# Substitutions in a minibinder against single-stranded DNA-binding protein

The target was single-stranded DNA-binding protein from Actinomycetota.

Target sequence: MAATKNAVKKSEQLEEEVDYSLNDLLLRGRVSAPATTKELPSGDKVVEFRLIVTRAEREGVDTLDIAAWSAKIRKVALTLEGDEWIEVSGSIHRRFWQSPTGVASRWQIEAAEIVRL

Starting binder sequence: QLSIEELEELIQRYDELIAYYEEQGDHKNSKRTEAMSEEVSAELFRLQYSPEELQALVAAYNSGLAAAQNQ

Co-folded model of the target and the binder:
């Protein structure tokens, strides 16, 4: 077994490890400002924008960073306007990058679908 | 000088301030606050990770996303 796997002792397949990970989320909110395009050193393009979502159980809002990597979703993201209401489905990932002061980190949501409301 | 816990608390405070500015439509101050938060984040990670670990995380981000663009 690889070091990262836990044996499932009740399983009849002792050579396999079941990965129960799930990373899937659904958001509705308003776009903060028009999206921007960035090109990574790899040549990959990403379109980024921020979504504002009201909190269900307390006052204030959450500001959530959204990234669109596929060409399909990038095209939609580039048409979004500030204060527009959308639904985003996707996954959340921790992103690390080199900044002038050192390596920084941010949680960023990768959009799989964007739907205007 | 700040402990890991103090740096984490400061980042949380910056996140709330960013949310406040975004709710008001104040993107200038939101961006300025985000830059300050990035500085704190860099210090936090320098205390928690080796230089090699940090470079691997950055490299993974920079190199691993080409597949997502074609899906």
């Amino acid at each position: 077994m690889a070091a990262t796997k836990n044996a499932v002792k009740k399983s009849e397949q002792l050579e396999e490890e079941v990965d129960y990970s799930l990373n899937d989320l659904l958001l509705r909110g308003r776009v903060s400002a028009p999206a921007t395009t960035k090109e990574l050193p790899s040549g990959d393009k990403v379109v980024e924008f921020r979504l504002i979502v009201t909190r269900a159980e307390r006052e204030g809002v959450d500001t959530l960073d959204i990234a669109a990597w596929s060409a399909k979703i990038r095209k939609v993201a580039l048409t979004l306007e500030g204060d527009e209401w959308i639904e985003v489905s996707g996954s959340i990932h921790r992103r690390f990058w080199q900044s002038p002061t050192g390596v920084a980190s941010r949680w960023q949501i990768e959009a799989a679908e964007i739907v205007r409301l | 000088q700040l402990s890991i816990e103090e740096l984490e608390e400061l980042i949380q405070r910056y996140d709330e301030l960013i949310a406040y500015y975004e709710e008001q439509g104040d993107h200038k101050n939101s961006k300025r606050t985000e830059a300050m938060s990035e500085e704190v984040s860099a210090e936090l990670f320098r205390l928690q990770y080796s230089p090699e670990e940090l470079q691997a995380l950055v490299a993974a981000y920079n190199s691993g996303l080409a597949a997502a663009q074609n899906q």

All structures, and all gains, losses and neutral effects described here, were computed rather than measured.

## 1. Y49Q and Q69M

Together, Y49Q and Q69M were predicted to impair binding severely. The binder's loop residue Y49 had only grazed target R94, while Q69, in helix 3, had rested against target D44 and W69. The variant could not be placed reliably on the target, leaving its contacts and the responsible substitution unknown.

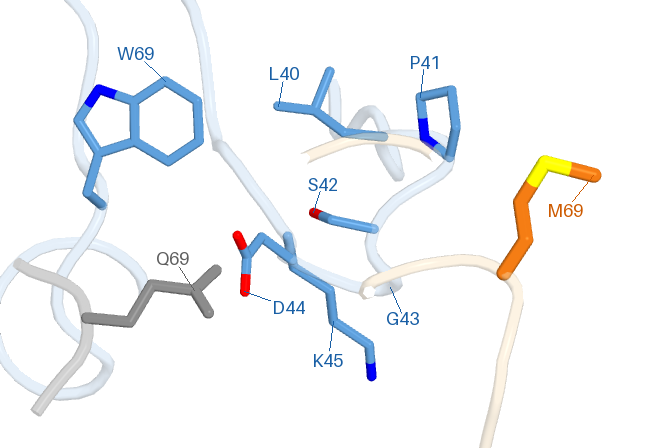
Q69M, with the variant overlaid on the earlier pose near target D44, K45 and W69, showing the old side chain in gray, the new in orange and target residues in blue. These views use one predicted model apiece and draw its polar contacts as dashes; some don't hold up in repeat predictions, and the text doesn't count them.

## 2. S41V

S41V left predicted binding essentially unchanged. In helix 2, serine had skimmed target V103, A104 and S105, whereas valine sat against A104. Binder F45 lost its own contact with A104 as a few others formed, suggesting that packing was merely redistributed. S41 was retained.

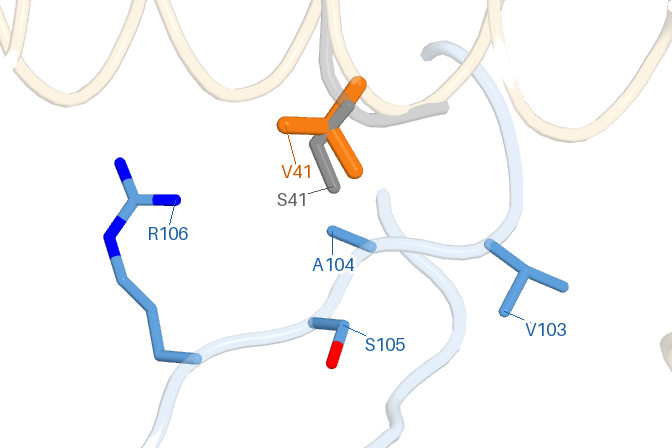
S41V beside target V103, A104, S105 and R106.

## 3. A42R and L54E

A42R with L54E gave a predicted loss. Binder A42, in helix 2, had lain against target G102, and L54, in helix 3, against target V103. Both substitutions put charge where nonpolar side chains had fitted, a plausible cost, but no dependable pose emerged to support that explanation.

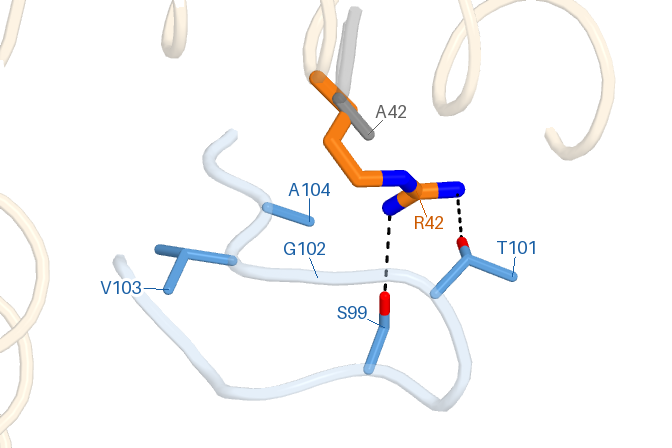
A42R near target T101, G102 and V103.

## 4. E23Y and E34D

The pairing of E23Y and E34D was predicted to improve binding. In helix 1, Y23 preserved the contact with target V61 and added a backbone hydrogen bond with target R30. In helix 2, D34 kept the salt bridges to target R50 and R106, but the shorter acid no longer lay close to target D65. Either the new bond or reduced charge repulsion could have helped. This variant became the parent sequence.

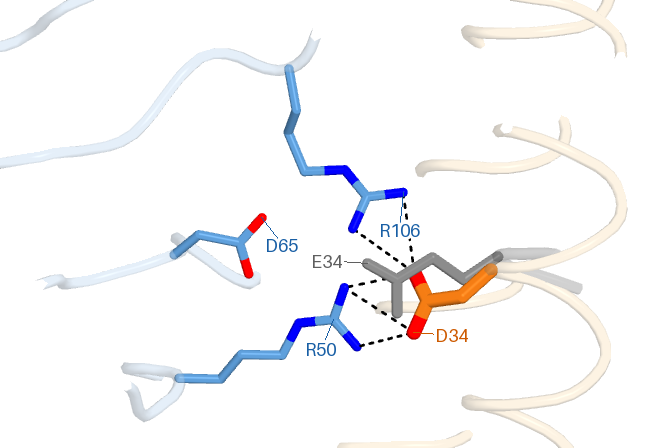
E34D among target R50, D65 and R106.

## 5. Q69E

Q69E was predicted to be neutral. The binder's glutamine had touched target D44 and hydrogen-bonded to the backbone of target K45 and W69. Glutamate lost those bonds and brought a negative charge near D44, so this end of helix 3 apparently contributed little. Q69 stayed.

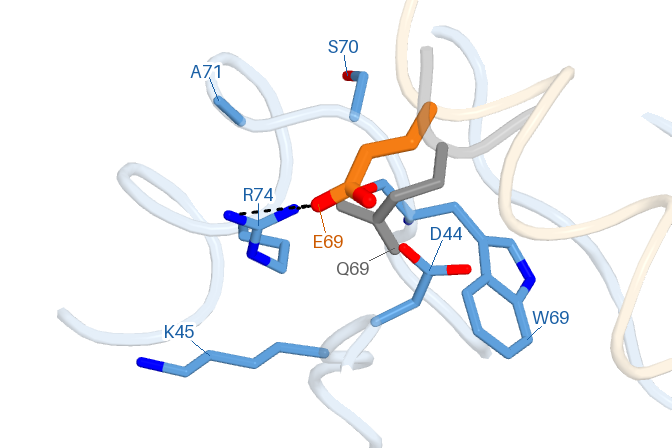
Q69E near target D44, K45 and W69.

## 6. E38V

A predicted gain followed from E38V. The helix 2 glutamate had hydrogen-bonded to target W97 and touched both it and S99. Valine kept only the contact with W97. A compact hydrophobic group may have suited the indole ring better than a carboxylate, which is costly to withdraw from water. V38 joined the parent sequence.

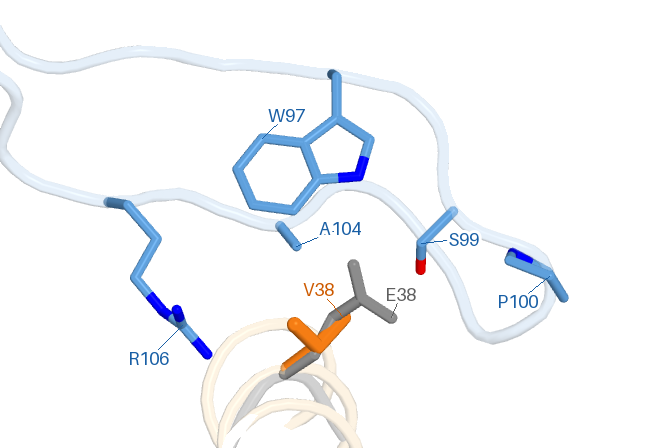
E38V beside target W97 and S99.

## 7. A42L and Q69N

Combining A42L with Q69N produced a large predicted loss. Binder A42 had nestled against target T101 and G102, and Q69 had contacted target D44, K45 and W69. The variant's position on the target was uncertain. Because Q69E had been tolerated, crowding at position 42 seemed the likelier cause, although neither substitution was tested alone.

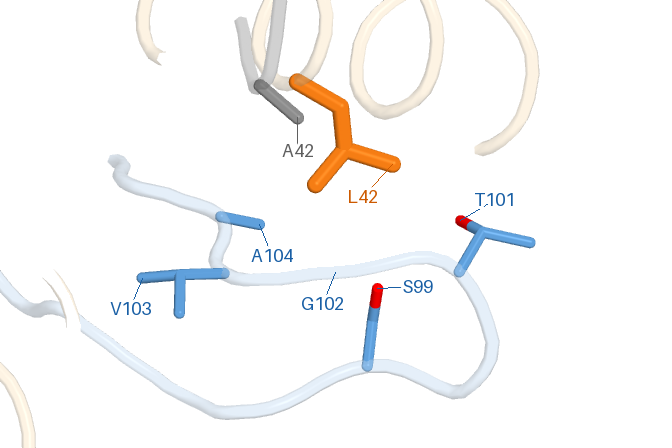
A42L near target T101 and G102.

## 8. F45E

F45E was predicted to improve binding. The helix 2 phenylalanine had leaned on target R94, F96 and S105. Glutamate formed a salt bridge with R94 and a hydrogen bond with S105, while touching F96 and A104. The acid probably complemented the arginine and serine better than an aromatic ring could, and E45 was carried forward.

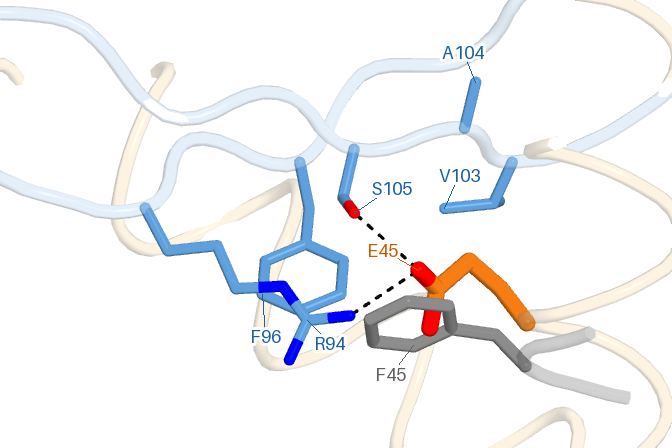
F45E among target R94, F96, A104 and S105.

## 9. Y23R

Y23R brought a predicted loss. Arginine reached target I52 but gave up tyrosine's contact with target V61 and the backbone hydrogen bond with target R30. Binder H27 also lost its hold on target S32. The new positive charge lay close to R30, so repulsion may have unsettled this region. Y23 remained.

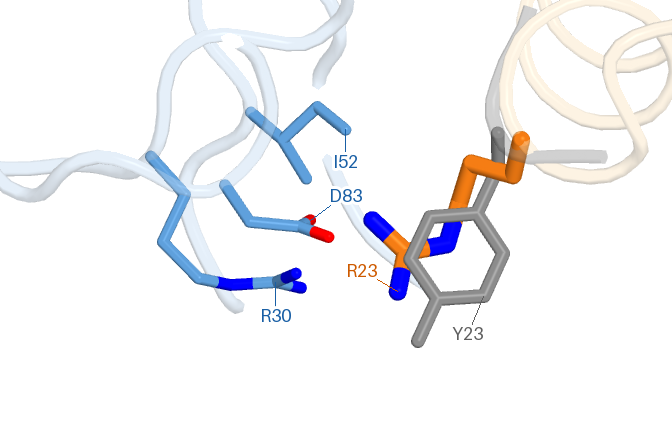
Y23R near target R30 and I52, with the old binder overlaid on the new pose.

## 10. I18M and Q69H

I18M and Q69H were jointly predicted to impair binding. In helix 1, isoleucine had brushed target R50 and T63, and methionine lay more fully against R50. Binder Q69 had only a faint contact with target E110 in this parent sequence, and histidine made no lasting contact. These small differences did not explain the loss.

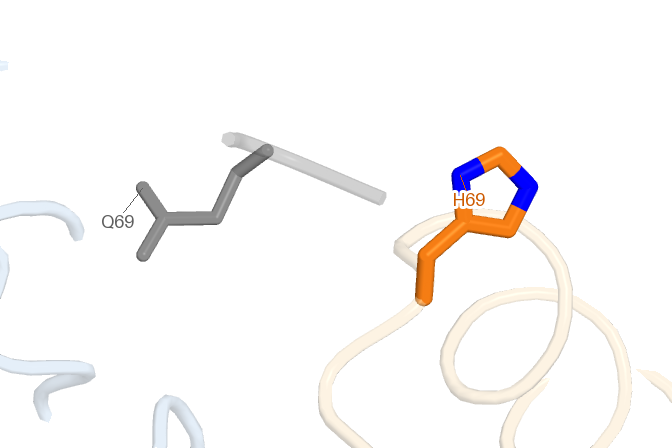
Q69H, with the old binder overlaid on the new pose and no target residue near enough to be drawn.

## 11. A19E and S41L

The variant carrying A19E and S41L showed a predicted loss. In helix 1, E19 exchanged alanine's contact with target V61 for a salt bridge to target R55. However, it also approached the like-charged target D62, and binder E16 lost its own bridge to R55. Leucine at 41 touched target R106 but forfeited serine's contact with target A104 and its hydrogen bond to the S105 backbone. Either substitution could have been costly.

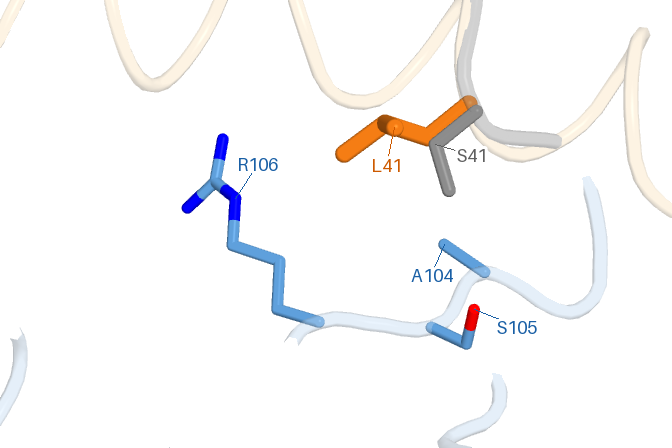
S41L beside target A104, S105 and R106.

## 12. S41F and Y61Q

S41F plus Y61Q was predicted to impair binding sharply. Phenylalanine lost serine's hydrogen bond and made only glancing contacts with target R94, S105 and R106. In helix 3, Y61 had rested against target L40, W69 and R95. Glutamine left L40 and W69, touching R95 and F96 and hydrogen-bonding to the backbone of R94 and F96. The binder shifted, and Y23 lost its contacts. Added bulk at 41, the missing ring at 61, or both may have displaced it.

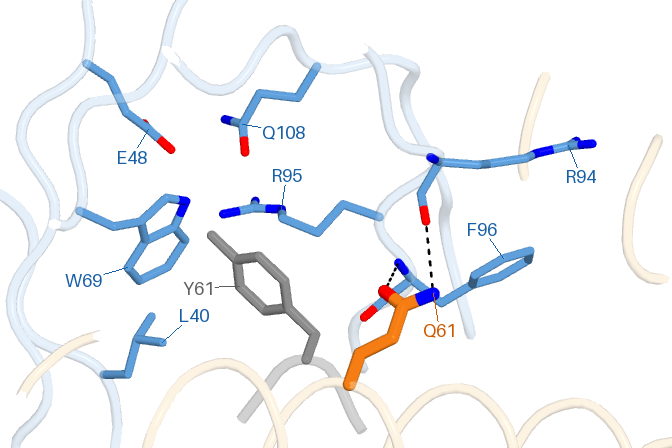
Y61Q among target L40, W69, R94, R95 and F96.

## 13. L54I

Although conservative, L54I was predicted to impair binding. Both side chains touched target V103, so the contacts offered no explanation. Isoleucine branches closer to the backbone and may have fitted helix 3 less comfortably. L54 was kept.

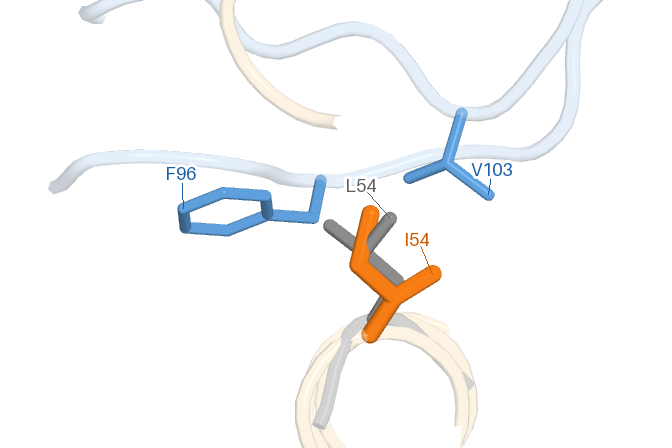
L54I near target F96 and V103.

## 14. E22D and V38Q

E22D with V38Q led to a predicted loss. In helix 1, aspartate retained glutamate's hydrogen bond to target S32, salt bridge to R50 and contacts with I52 and T63. Q38 stayed against target W97 and added a hydrogen bond, while binder E45 lost contact with target A104. Restoring a polar group beside W97 may have hurt, but the contacts did not single out a cause.

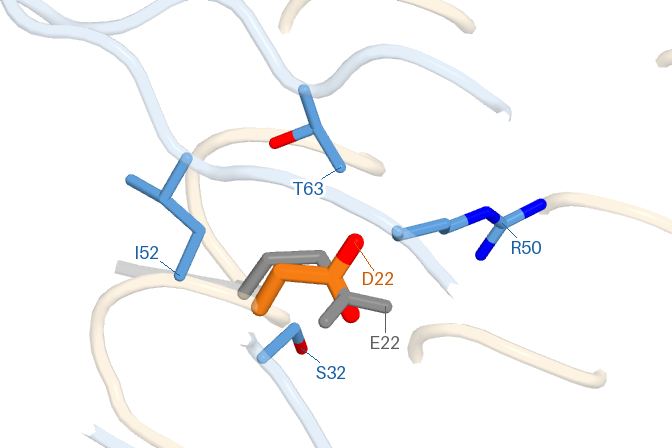
E22D among target S32, R50, I52 and T63.

## 15. Y61F

Y61F made no appreciable difference to predicted binding. Phenylalanine remained against target W69 and R95, though it lost target L40. The ring therefore seemed able to serve without its hydroxyl. The parent sequence kept Y61.

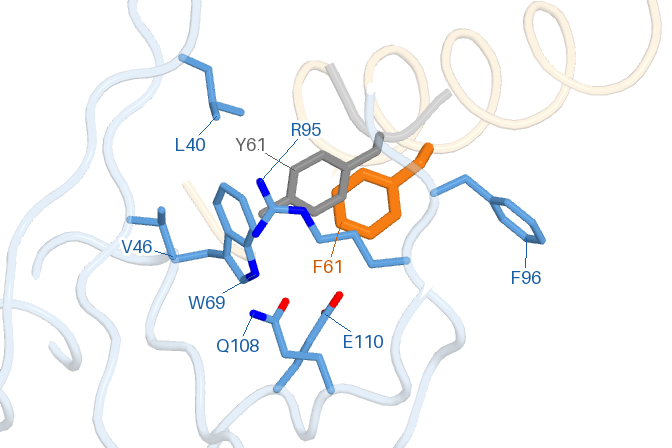
Y61F near target L40, W69 and R95.

## 16. E39H

Predicted binding held steady with E39H. Both helix 2 side chains touched target T101, suggesting that this contact did not need a negative charge. Binder Q69 regained contacts with target D44, K45 and W69 without evident benefit. The substitution was not adopted.

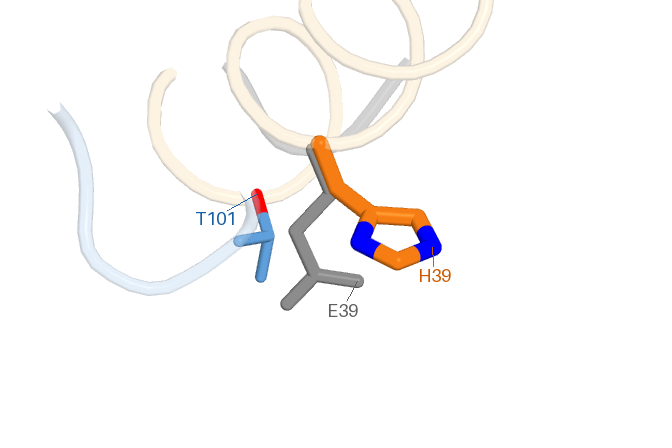
E39H beside target T101.

## 17. E16Y

The predicted effect of E16Y was negligible. The helix 1 glutamate had formed a salt bridge with target R55, whereas tyrosine found no stable partner. That bridge was apparently dispensable, as ion pairs exposed to water often are. E16 stayed in the parent sequence.

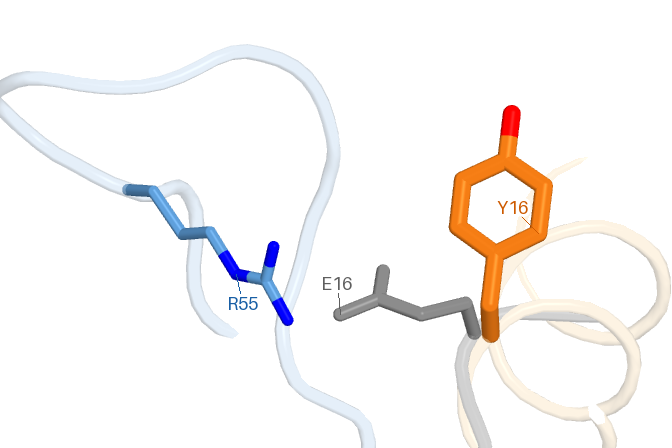
E16Y near target R55.

## 18. L57Y

L57Y yielded a predicted gain. Like leucine, the helix 3 tyrosine lay against target F96. Around it, binder L54 also reached F96, while Y49 and Y61 gained hydrogen bonds to target R94 and R95, respectively. The larger ring may have seated this region better, despite the loss of binder E45's contact with F96 and H27's hydrogen bond to target S32. The variant became the parent sequence.

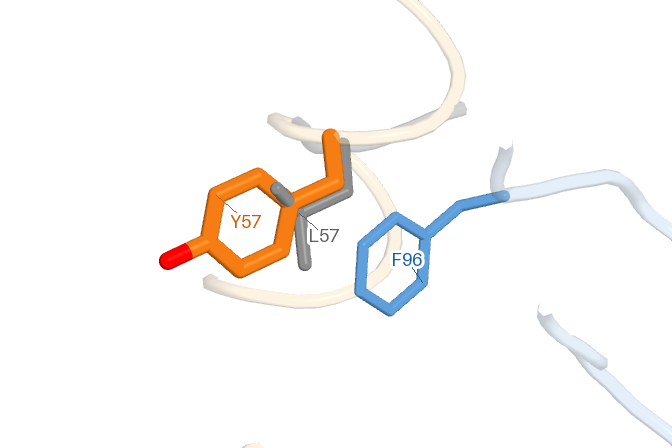
L57Y beside target F96.

## 19. E22D

On its own, E22D was predicted to impair binding. Aspartate kept the hydrogen bond to target S32 and the contact with T63, and touched I52, but lost the salt bridge and packing with R50. Glutamate's extra methylene probably gave it a better reach. Since the bridge had survived in variant 14, its loss may not have been the whole explanation. E22 was retained.

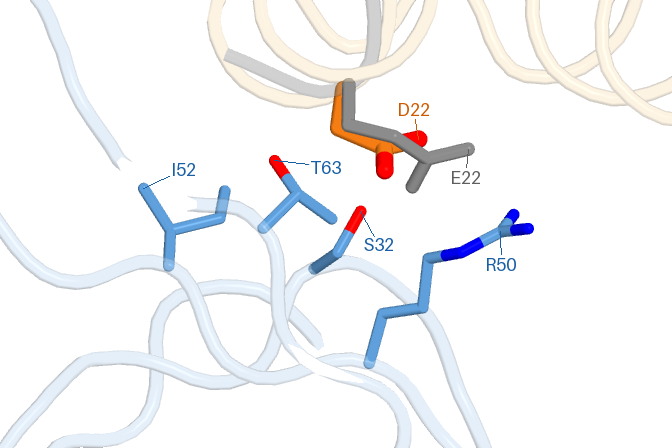
E22D with target S32, R50, I52 and T63.

## What the predictions favored

The best design was variant 18, which combined E23Y, E34D, E38V, F45E and L57Y. It had a confidently modelled interface and a large predicted gain over the starting binder.

Final binder sequence: QLSIEELEELIQRYDELIAYYEYQGDHKNSKRTDAMSVEVSAELERLQYSPEELQAYVAAYNSGLAAAQNQ

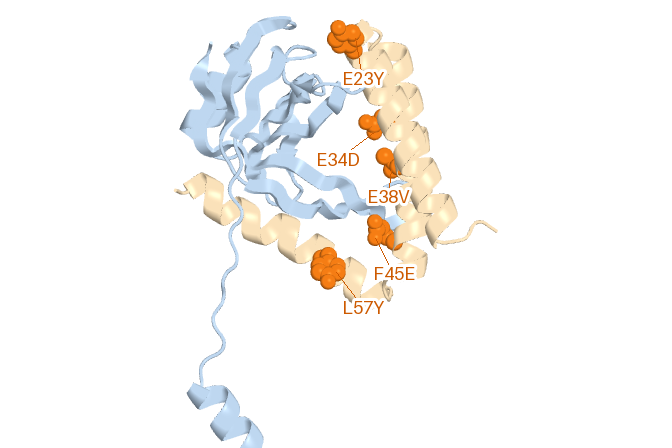
The final complex, with the target in pale blue, the binder in pale orange and side chains that differ from the start as orange spheres.

The predictions favored acids facing the target's arginines: binder E22 at R50, D34 at R50 and R106, and E45 at R94. Glutamate was preferred to aspartate at 22. D34 avoided target D65, although its benefit was never separated from that of Y23, which lay beside target R30 and V61.

Around target F96, W97 and V103, the predictions favored hydrophobic and aromatic side chains: binder V38, L54 and Y57, alongside the untested V58. Either tyrosine or phenylalanine served at 61, against target W69 and R95. Positions 16, 39 and 69 each tolerated a substitution without benefit.

The clearest things to avoid were arginine at binder position 23, aspartate at 22 and isoleucine at 54. Large side chains at 41 and 42, facing target residues 101 to 106, also accompanied predicted losses, though only in paired substitutions, so small residues remained the safer choice there.